# Designing a nanobody against a Tox-PL domain

The target is a Tox-PL domain-containing protein from Pseudomonadota.

Target sequence: MTAGSIRAINVGGGTKNCINCSIATDATLAGHRASALLGGPCRIDVLEKFFGAQFGEPGAISKVIEVLTSAGPGARGIVFGMRGSGVGHVFNAVNQKGVVRFLDGQTGYAAVLDGYIHFRFLRTS

Starting nanobody, numbered sequentially rather than by an antibody scheme: QVQLVESGGGLVQAGGSLRLSCAASGNIHSFYVMGWYRQTPGSQRELVATIRSIKYGGAGNTNYVDSVKGRFTISGDNAKNTVYLQMSSLKPEDTAVYYCNLFEISDDNDDAYDYWGQGTQVTVSS

Predicted structure:
């Protein structure tokens, strides 16, 4: 059985584990079953070190959509959304059969894109 | 605590090959990166190669410094928590102490940790 839906990512219900949720979601999208634990760091440089890549410059979500659409089905990455108050959030983006989806493994649902002033993107695939 | 045990260093002629091994033991979290760094006297440690590991068998992505691409290959055995560095076409400038590294992301606090091996000398002579 291949990896299931993203509803199984945050089984423990952690509220500060978006970094670990984004890693587990990426693994699940790559076909490897994974779930996130309750804690973990809240710094995006951890993701850069883990994936061996860098987040790009701040921009609109439409740039993420362009990049993944051009890269084709199966392309994916992690989005870092910044808010005006300085508190940010990470979630995943993937091209599924020509449609770019945004997924939040912490909530188990589609990522909410409202409320962010800009986005940075890190390719994982 | 995670412990790293390195092996495989030594003296080799230019153009030769060596294989380094690093075995990790202890309580390792679900998400970690293992790899190799090298250092010459008077310089900072530099990245050589890394391989990403996911506890439940995820495919490892690799990264290499440009100077070793095509000559060095990092591989892993998740069942043994061991990584290997196959070094081929060795050059005198590859002479350094090679350190195994494990970078892990904590699952029960807000830290990430680096663990280092003792280092193994690689000397490439002409």
């Amino acid at each position: 059985m291949t990896a299931g839906s993203i509803r199984a990512i945050n089984v423990g219900g952690g509220t500060k584990n978006c970094i670990n949720c984004s890693i587990a979601t990426d693994a699940t999208l790559a076909g490897h079953r994974a779930s996130a634990l309750l804690g973990g760091p809240c710094r995006i440089d951890v993701l850069e070190k883990f994936f061996g890549a860098q987040f790009g410059e701040p921009g609109a979500i439409s740039k993420v959509i362009e990049v993944l659409t051009s890269a084709g089905p199966g392309a994916r990455g992690i989005v870092f959304g910044m808010r005006g108050s300085g508190v940010g959030h990470v979630f995943n983006a993937v091209n599924q059969k020509g449609v770019v989806r945004f997924l939040d493994g912490q909530t188990g649902y589609a990522a909410v894109l409202d409320g962010y002033i800009h986005f940075r993107f890190l390719r994982t695939s | 605590q995670v412990q790293l045990v390195e092996s495989g260093g030594g003296l080799v002629q230019a153009g030769g090959s060596l294989r380094l091994s690093c075995a990790a033991s202890g309580n390792i979290h679900s998400f970690y990166v293992m790899g190799w760094y090298r250092q010459t006297p008077g310089s900072q440690r530099e990245l050589v190669a890394t391989i990403r590991s996911i506890k439940y068998g995820g495919a490892g992505n690799t990264n290499y410094v440009d100077s070793v691409k095509g000559r060095f290959t990092i591989s892993g055995d998740n069942a043994k928590n061991t990584v290997y560095l196959q070094m081929s076409s060795l050059k005198p400038e590859d002479t350094a102490v090679y350190y195994c590294n494990l970078f892990e992301i904590s699952d029960d606090n807000d830290d990430a940790y680096d663990y280092w091996g003792q280092g193994t000398q690689v000397t490439v002579s002409s």

Every structure and outcome here comes from a computer model's predictions, with nothing measured in a lab.

## The edges of the binding loops

What does mutating the binder's aspartate 114 to tyrosine do? It is expected to hurt. Asp114, in CDR3, forms a salt bridge with the target's Lys49, and the model cannot confidently place the tyrosine variant. Losing the charge pair is the likely cause.

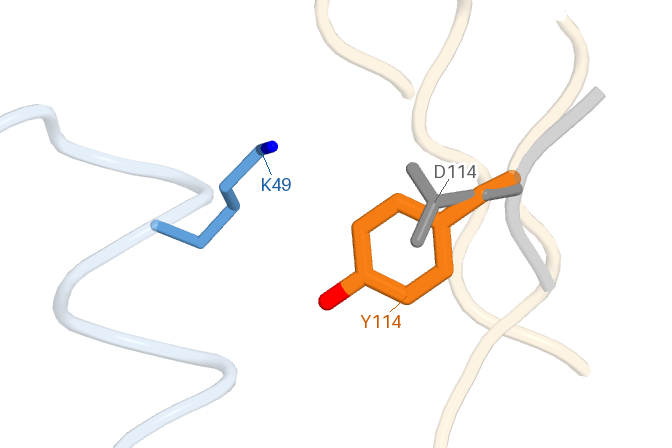
Aspartate 114 to tyrosine beside target Lys49, with the old side chain gray, the new one orange and target residues blue. Dashes in these pictures mark polar contacts in a single prediction; the discussion ignores those that don't recur across predictions.

What about tyrosine 32 to glycine, in CDR1? This nanobody is less likely to bind, by the model. Tyr32 only grazes target Phe50, yet no reliable pose emerges with glycine, which may leave the loop too flexible.

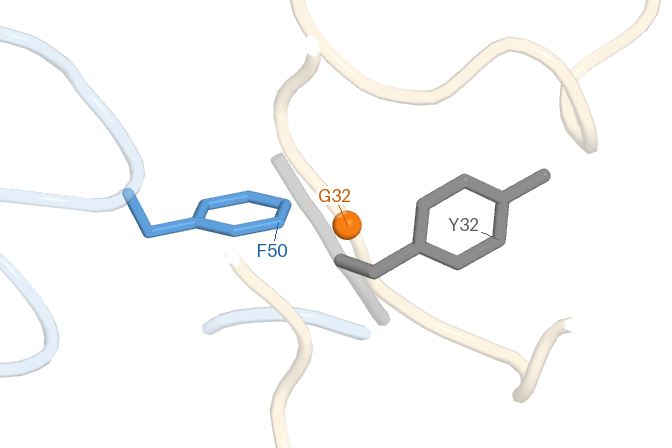
Tyrosine 32 to glycine, near target Phe50.

How does tyrosine 56 to tryptophan fare in CDR2? It is expected to help, and this design becomes the current lead. Tyr56 hardly reaches target Arg33, whereas Trp56 makes a backbone hydrogen bond to target His32. In CDR3, Asp110 replaces Asn109 as the hydrogen-bond partner of target Gly40, so the benefit may extend beyond the new ring.

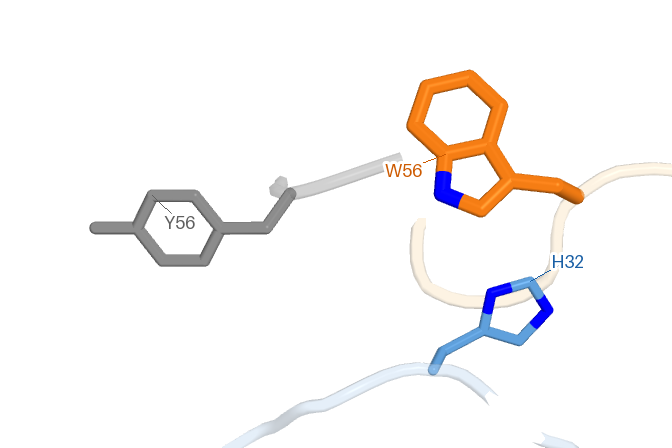
Tyrosine 56 to tryptophan near target His32, with the old binder laid onto the new pose.

## CDR3 and the side of CDR1

What follows from changing aspartate 107 to isoleucine? Binding becomes far less likely, by the model. This CDR3 aspartate rests against target Leu37, but the isoleucine variant has no dependable pose. Although leucine looks a natural hydrophobic partner, the site may need a polar side chain, or one unbranched near the backbone.

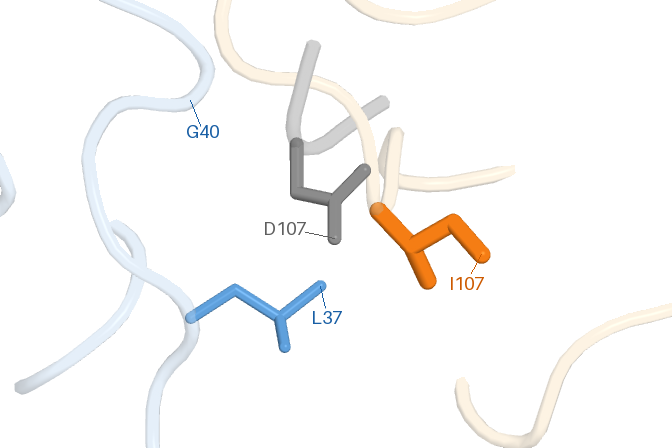
Aspartate 107 to isoleucine, with target Leu37 and Gly40.

Does pairing serine 30 to tyrosine with tyrosine 32 to asparagine matter? The pair is expected to make little difference and is not kept. In CDR1, Ser30 has no steady partner, while Tyr30 hydrogen-bonds to the backbone of target Arg33 and lies against Ala34. Asn32 skims target Phe50 as tyrosine does, and binder Asn63 meets target Gly52. Added contacts need not improve a prediction.

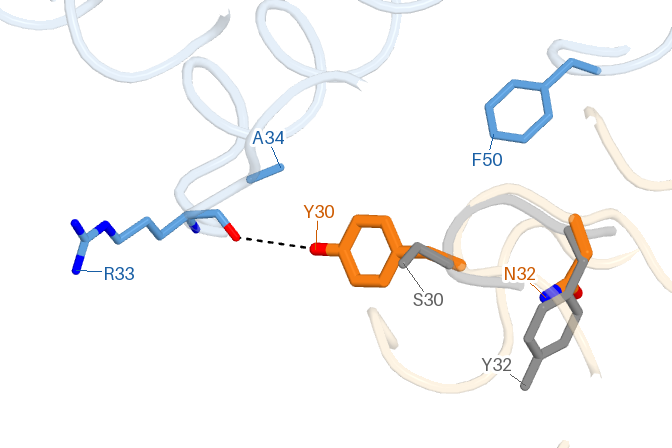
Serine 30 to tyrosine and tyrosine 32 to asparagine, with target Arg33, Ala34 and Phe50.

How does CDR3 take phenylalanine 103 to lysine? The mutation is expected to hurt badly. Phe103 sits against the target's Val46, Lys49 and Phe50, and with lysine the model finds no convincing complex. The swap probably removes a useful nonpolar face while bringing a positive charge near Lys49.

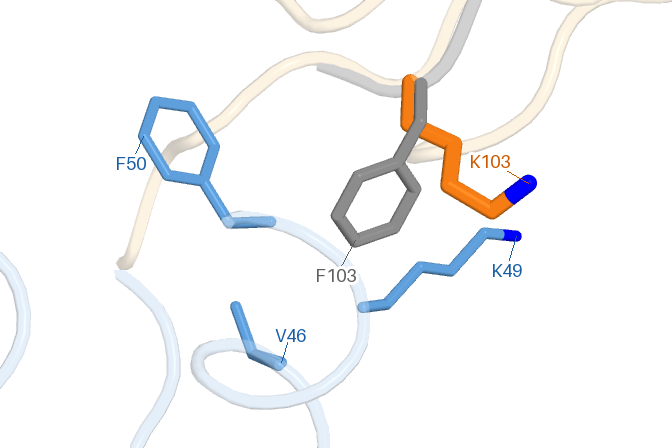
Phenylalanine 103 to lysine, laid onto the earlier pose, with target Val46, Lys49 and Phe50.

What if the trial combines aspartate 110 to tyrosine and aspartate 111 to tyrosine? By the model, the result is far less likely to bind. In the current lead, Asp110 touches target Gly40 and hydrogen-bonds to its backbone, while Asp111 forms a salt bridge with target Arg43. The variant cannot be placed reliably. Added bulk or lost charge could be responsible, and neither mutation can be blamed alone.

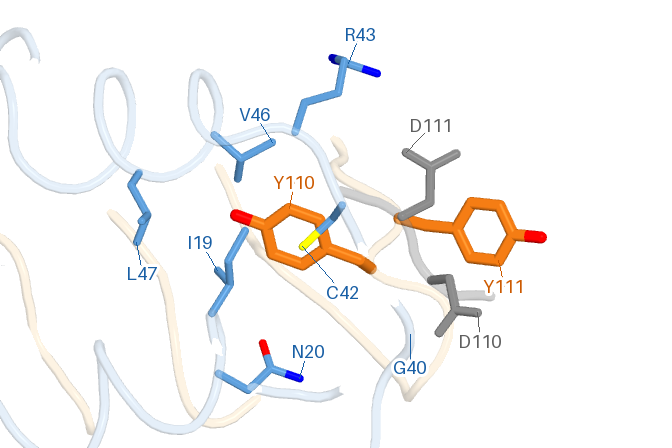
Aspartates 110 and 111 to tyrosine, with target residues including Gly40, Cys42 and Arg43.

And aspartate 107 to glutamine? This design is more likely to bind, by the model, and takes over as the current lead. Gln107 keeps the contact with target Leu37, adds Ala36, hydrogen-bonds to Leu37's backbone and pairs backbone to backbone with Gly39. A longer, neutral amide seems to suit this target loop. Binder Ser106 and Asn109 also gain backbone hydrogen bonds to target Asn20 and Gly40 respectively, while Asp110 loses its hold on Gly40 and Asp111 its salt bridge.

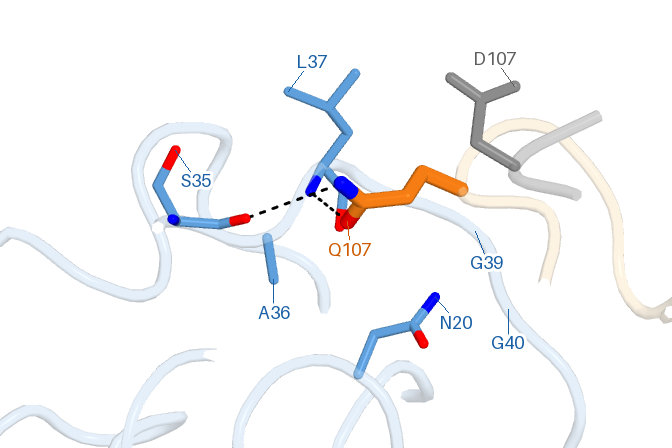
Aspartate 107 to glutamine, with target residues including Ala36, Leu37 and Gly39.

What does serine 30 to tyrosine do alone? It leaves the nanobody about as likely to bind, by the model, and is set aside. Neither residue holds a steady target contact here, although binder Gln107 now touches target Asn20.

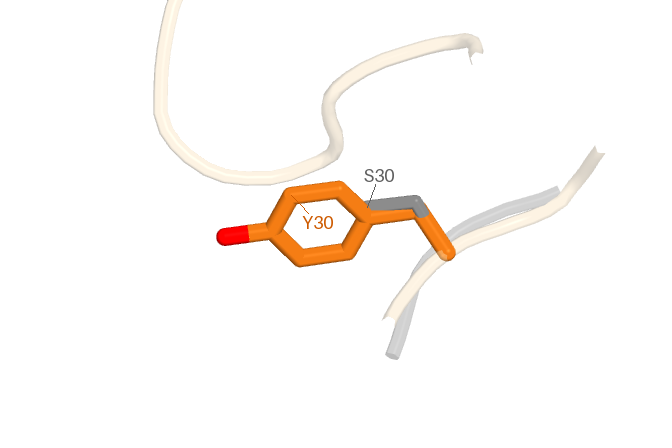
Serine 30 to tyrosine, with no target residue close enough to draw.

How does phenylalanine 103 to tyrosine compare with the current lead? It is expected to hurt. The ring still meets target Val46 and Lys49, but binder Phe31 loses target Phe50 and binder Gln107 loses target Ala36. The added hydroxyl may be awkward to bury or may nudge the pose.

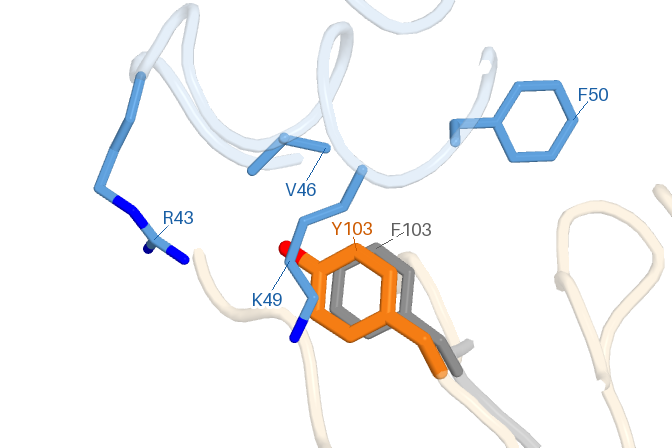
Phenylalanine 103 to tyrosine, with target Arg43, Val46, Lys49 and Phe50.

What comes of serine 106 to aspartate together with asparagine 109 to serine? The model makes this variant less likely to bind. Ser106's backbone hydrogen bond to target Asn20 disappears, leaving Asp106 brushing target Gly40 and Pro41, and binder Gln107 slips off Ala36. Ser109 preserves the backbone bond to Gly40. This points toward position 106, though the trial does not separate the mutations.

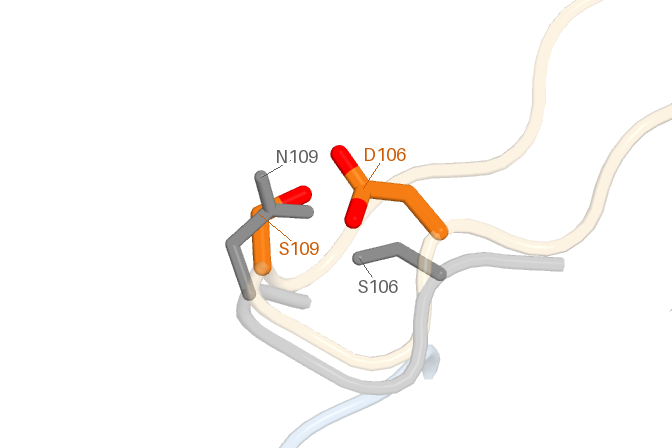
Serine 106 to aspartate and asparagine 109 to serine, with no target residue near enough to draw.

## Along CDR1

What happens with phenylalanine 31 to serine plus valine 33 to threonine? Together they are expected to hurt severely. Phe31 lies across the target's Asn20, Ile23, Ala24 and Phe50, while Val33 lightly touches target Lys49 and Phe50. With small polar replacements no trustworthy pose remains, plausibly because a largely hydrophobic patch goes uncovered.

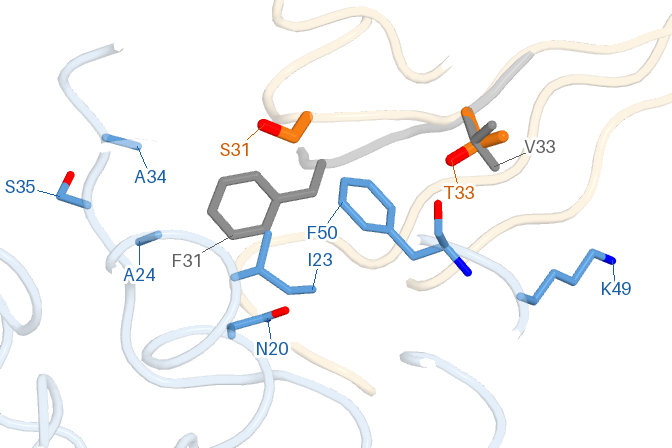
Phenylalanine 31 to serine and valine 33 to threonine, laid onto the earlier pose, with target residues including Ile23, Ala24 and Phe50.

What about histidine 29 to glycine plus tyrosine 32 to asparagine? The pair is expected to help, and both mutations enter the current lead. Position 29 has no stable target contact before or after, position 32 still just grazes target Phe50, and binder Phe31 loses its contact with that ring. The contacts do not explain the gain. A change in loop shape is possible, but neither mutation is tested alone.

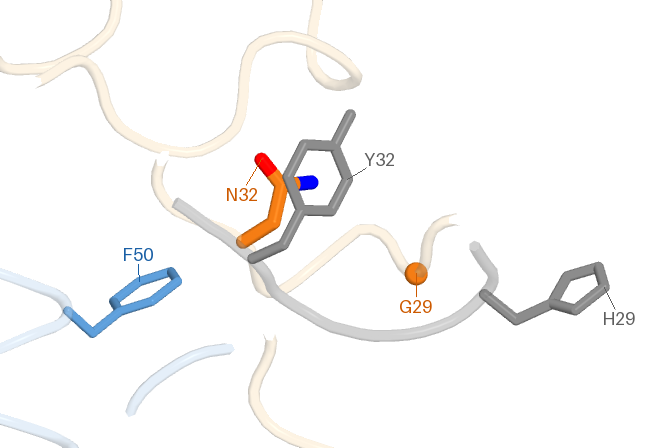
Histidine 29 to glycine and tyrosine 32 to asparagine, with target Phe50.

## Where CDR3 and CDR2 meet the target's loops

Does aspartate 110 to leucine change the outlook? It is expected neither to help nor to hurt, so aspartate stays. Asp110 now only skirts target Gly40, Pro41 and Arg43, and leucine is similarly marginal beside Gly40, Pro41 and Cys42. The charge here appears dispensable.

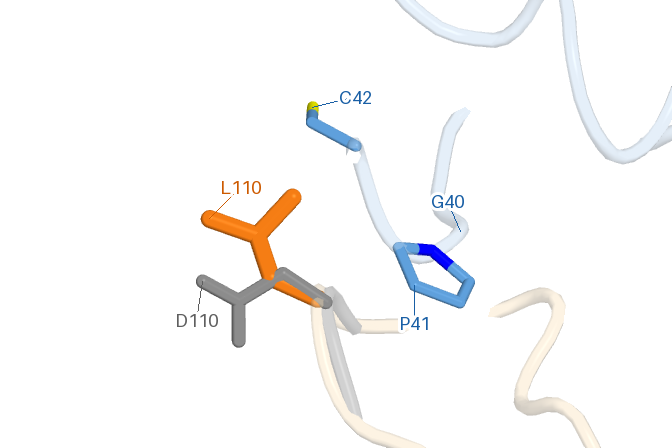
Aspartate 110 to leucine, with target Gly40, Pro41 and Cys42.

How does CDR2 respond to tryptophan 56 to glutamate? The design is less likely to bind, by the model. In the current lead, Trp56 leans on target Ala27 and His32, whereas glutamate scarcely reaches target Arg33. Binder Phe31 and Ile54 pick up contact with target Phe50, but neither this nor the nearby opposite charge seems to replace the broad ring.

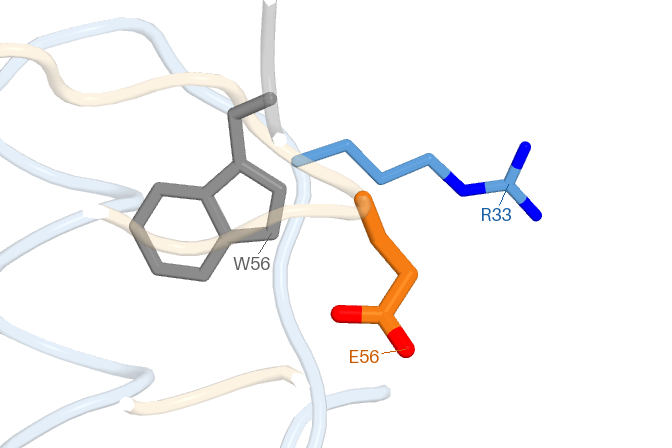
Tryptophan 56 to glutamate near target Arg33, with the old binder laid onto the new pose.

What is the effect of aspartate 110 to glutamate? It is expected to hurt. Glutamate keeps the charge and the faint contacts with target Gly40, Pro41 and Arg43, adding only a brush with Cys42. These contacts offer no clear explanation, especially as leucine is tolerated.

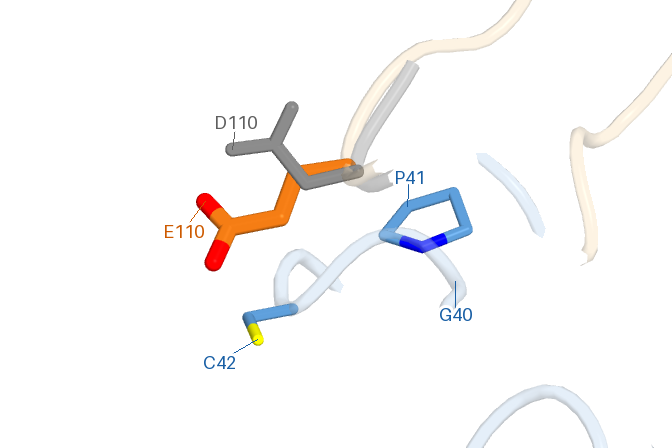
Aspartate 110 to glutamate, with target Gly40, Pro41 and Cys42.

## Where CDR1 meets the target's helices

Where does phenylalanine 31 to glutamate leave the nanobody? It is far less likely to bind, by the model. Phe31 covers target Asn20, Ile23 and Ala24, and the glutamate variant has no credible pose. Burying a charge against this mostly nonpolar patch is probably costly, as is losing the ring.

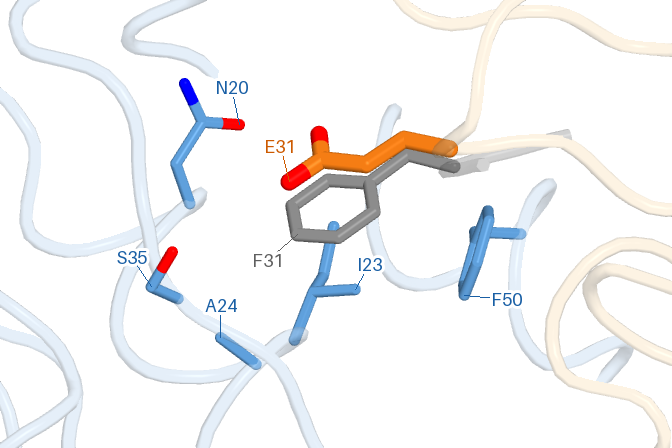
Phenylalanine 31 to glutamate, with target residues including Asn20, Ile23 and Ala24.

And the binder's valine 33 to arginine? This mutation is expected to hurt. Valine rests on target Phe50. Arginine keeps that contact, lies along target Lys49 and hydrogen-bonds to its backbone, while binder Phe103 also reaches Phe50. However, arginine's positive charge sits close to that of Lys49, and repulsion may outweigh the additions.

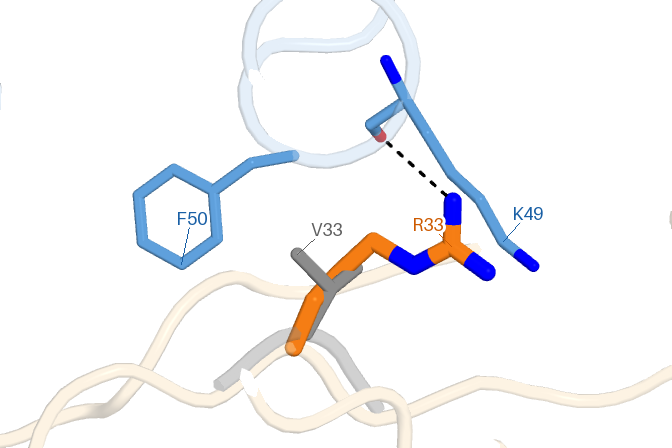
Valine 33 to arginine, with target Lys49 and Phe50.

## The whole interface

The best design carries histidine 29 to glycine, tyrosine 32 to asparagine, tyrosine 56 to tryptophan and aspartate 107 to glutamine. By the model, it is far more likely to bind than the starting nanobody, though confidence in its interface is moderate.

Final sequence: QVQLVESGGGLVQAGGSLRLSCAASGNIGSFNVMGWYRQTPGSQRELVATIRSIKWGGAGNTNYVDSVKGRFTISGDNAKNTVYLQMSSLKPEDTAVYYCNLFEISQDNDDAYDYWGQGTQVTVSS

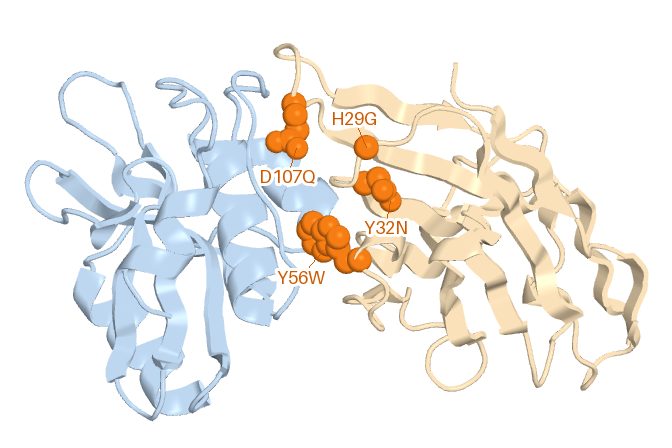
The final complex, with the target pale blue, the binder pale orange and side chains that differ from the start as orange spheres.

The predictions favor a binder that covers the target's helices with nonpolar side chains: Phe31 on target Ile23 and Ala24, Val33 on Phe50, and Phe103 on Val46 and Lys49. They also favor a broad ring at binder position 56 against target Ala27 and His32, glutamine at 107 along the target loop around Leu37, and aspartate at 114 opposite target Lys49. Binder Ser106 and Asn109 contribute backbone hydrogen bonds. Binder Arg52 and Ile105 also meet target Phe50 and its surroundings, but are untested.

On the binder, the predictions argue against the charged replacements tried at 31, 33, 56 and 103, and against even an added hydroxyl at 103. They likewise disfavor glycine at 32, isoleucine at 107, glutamate at 110, paired tyrosines at 110 and 111, and aspartate at 106 combined with serine at 109.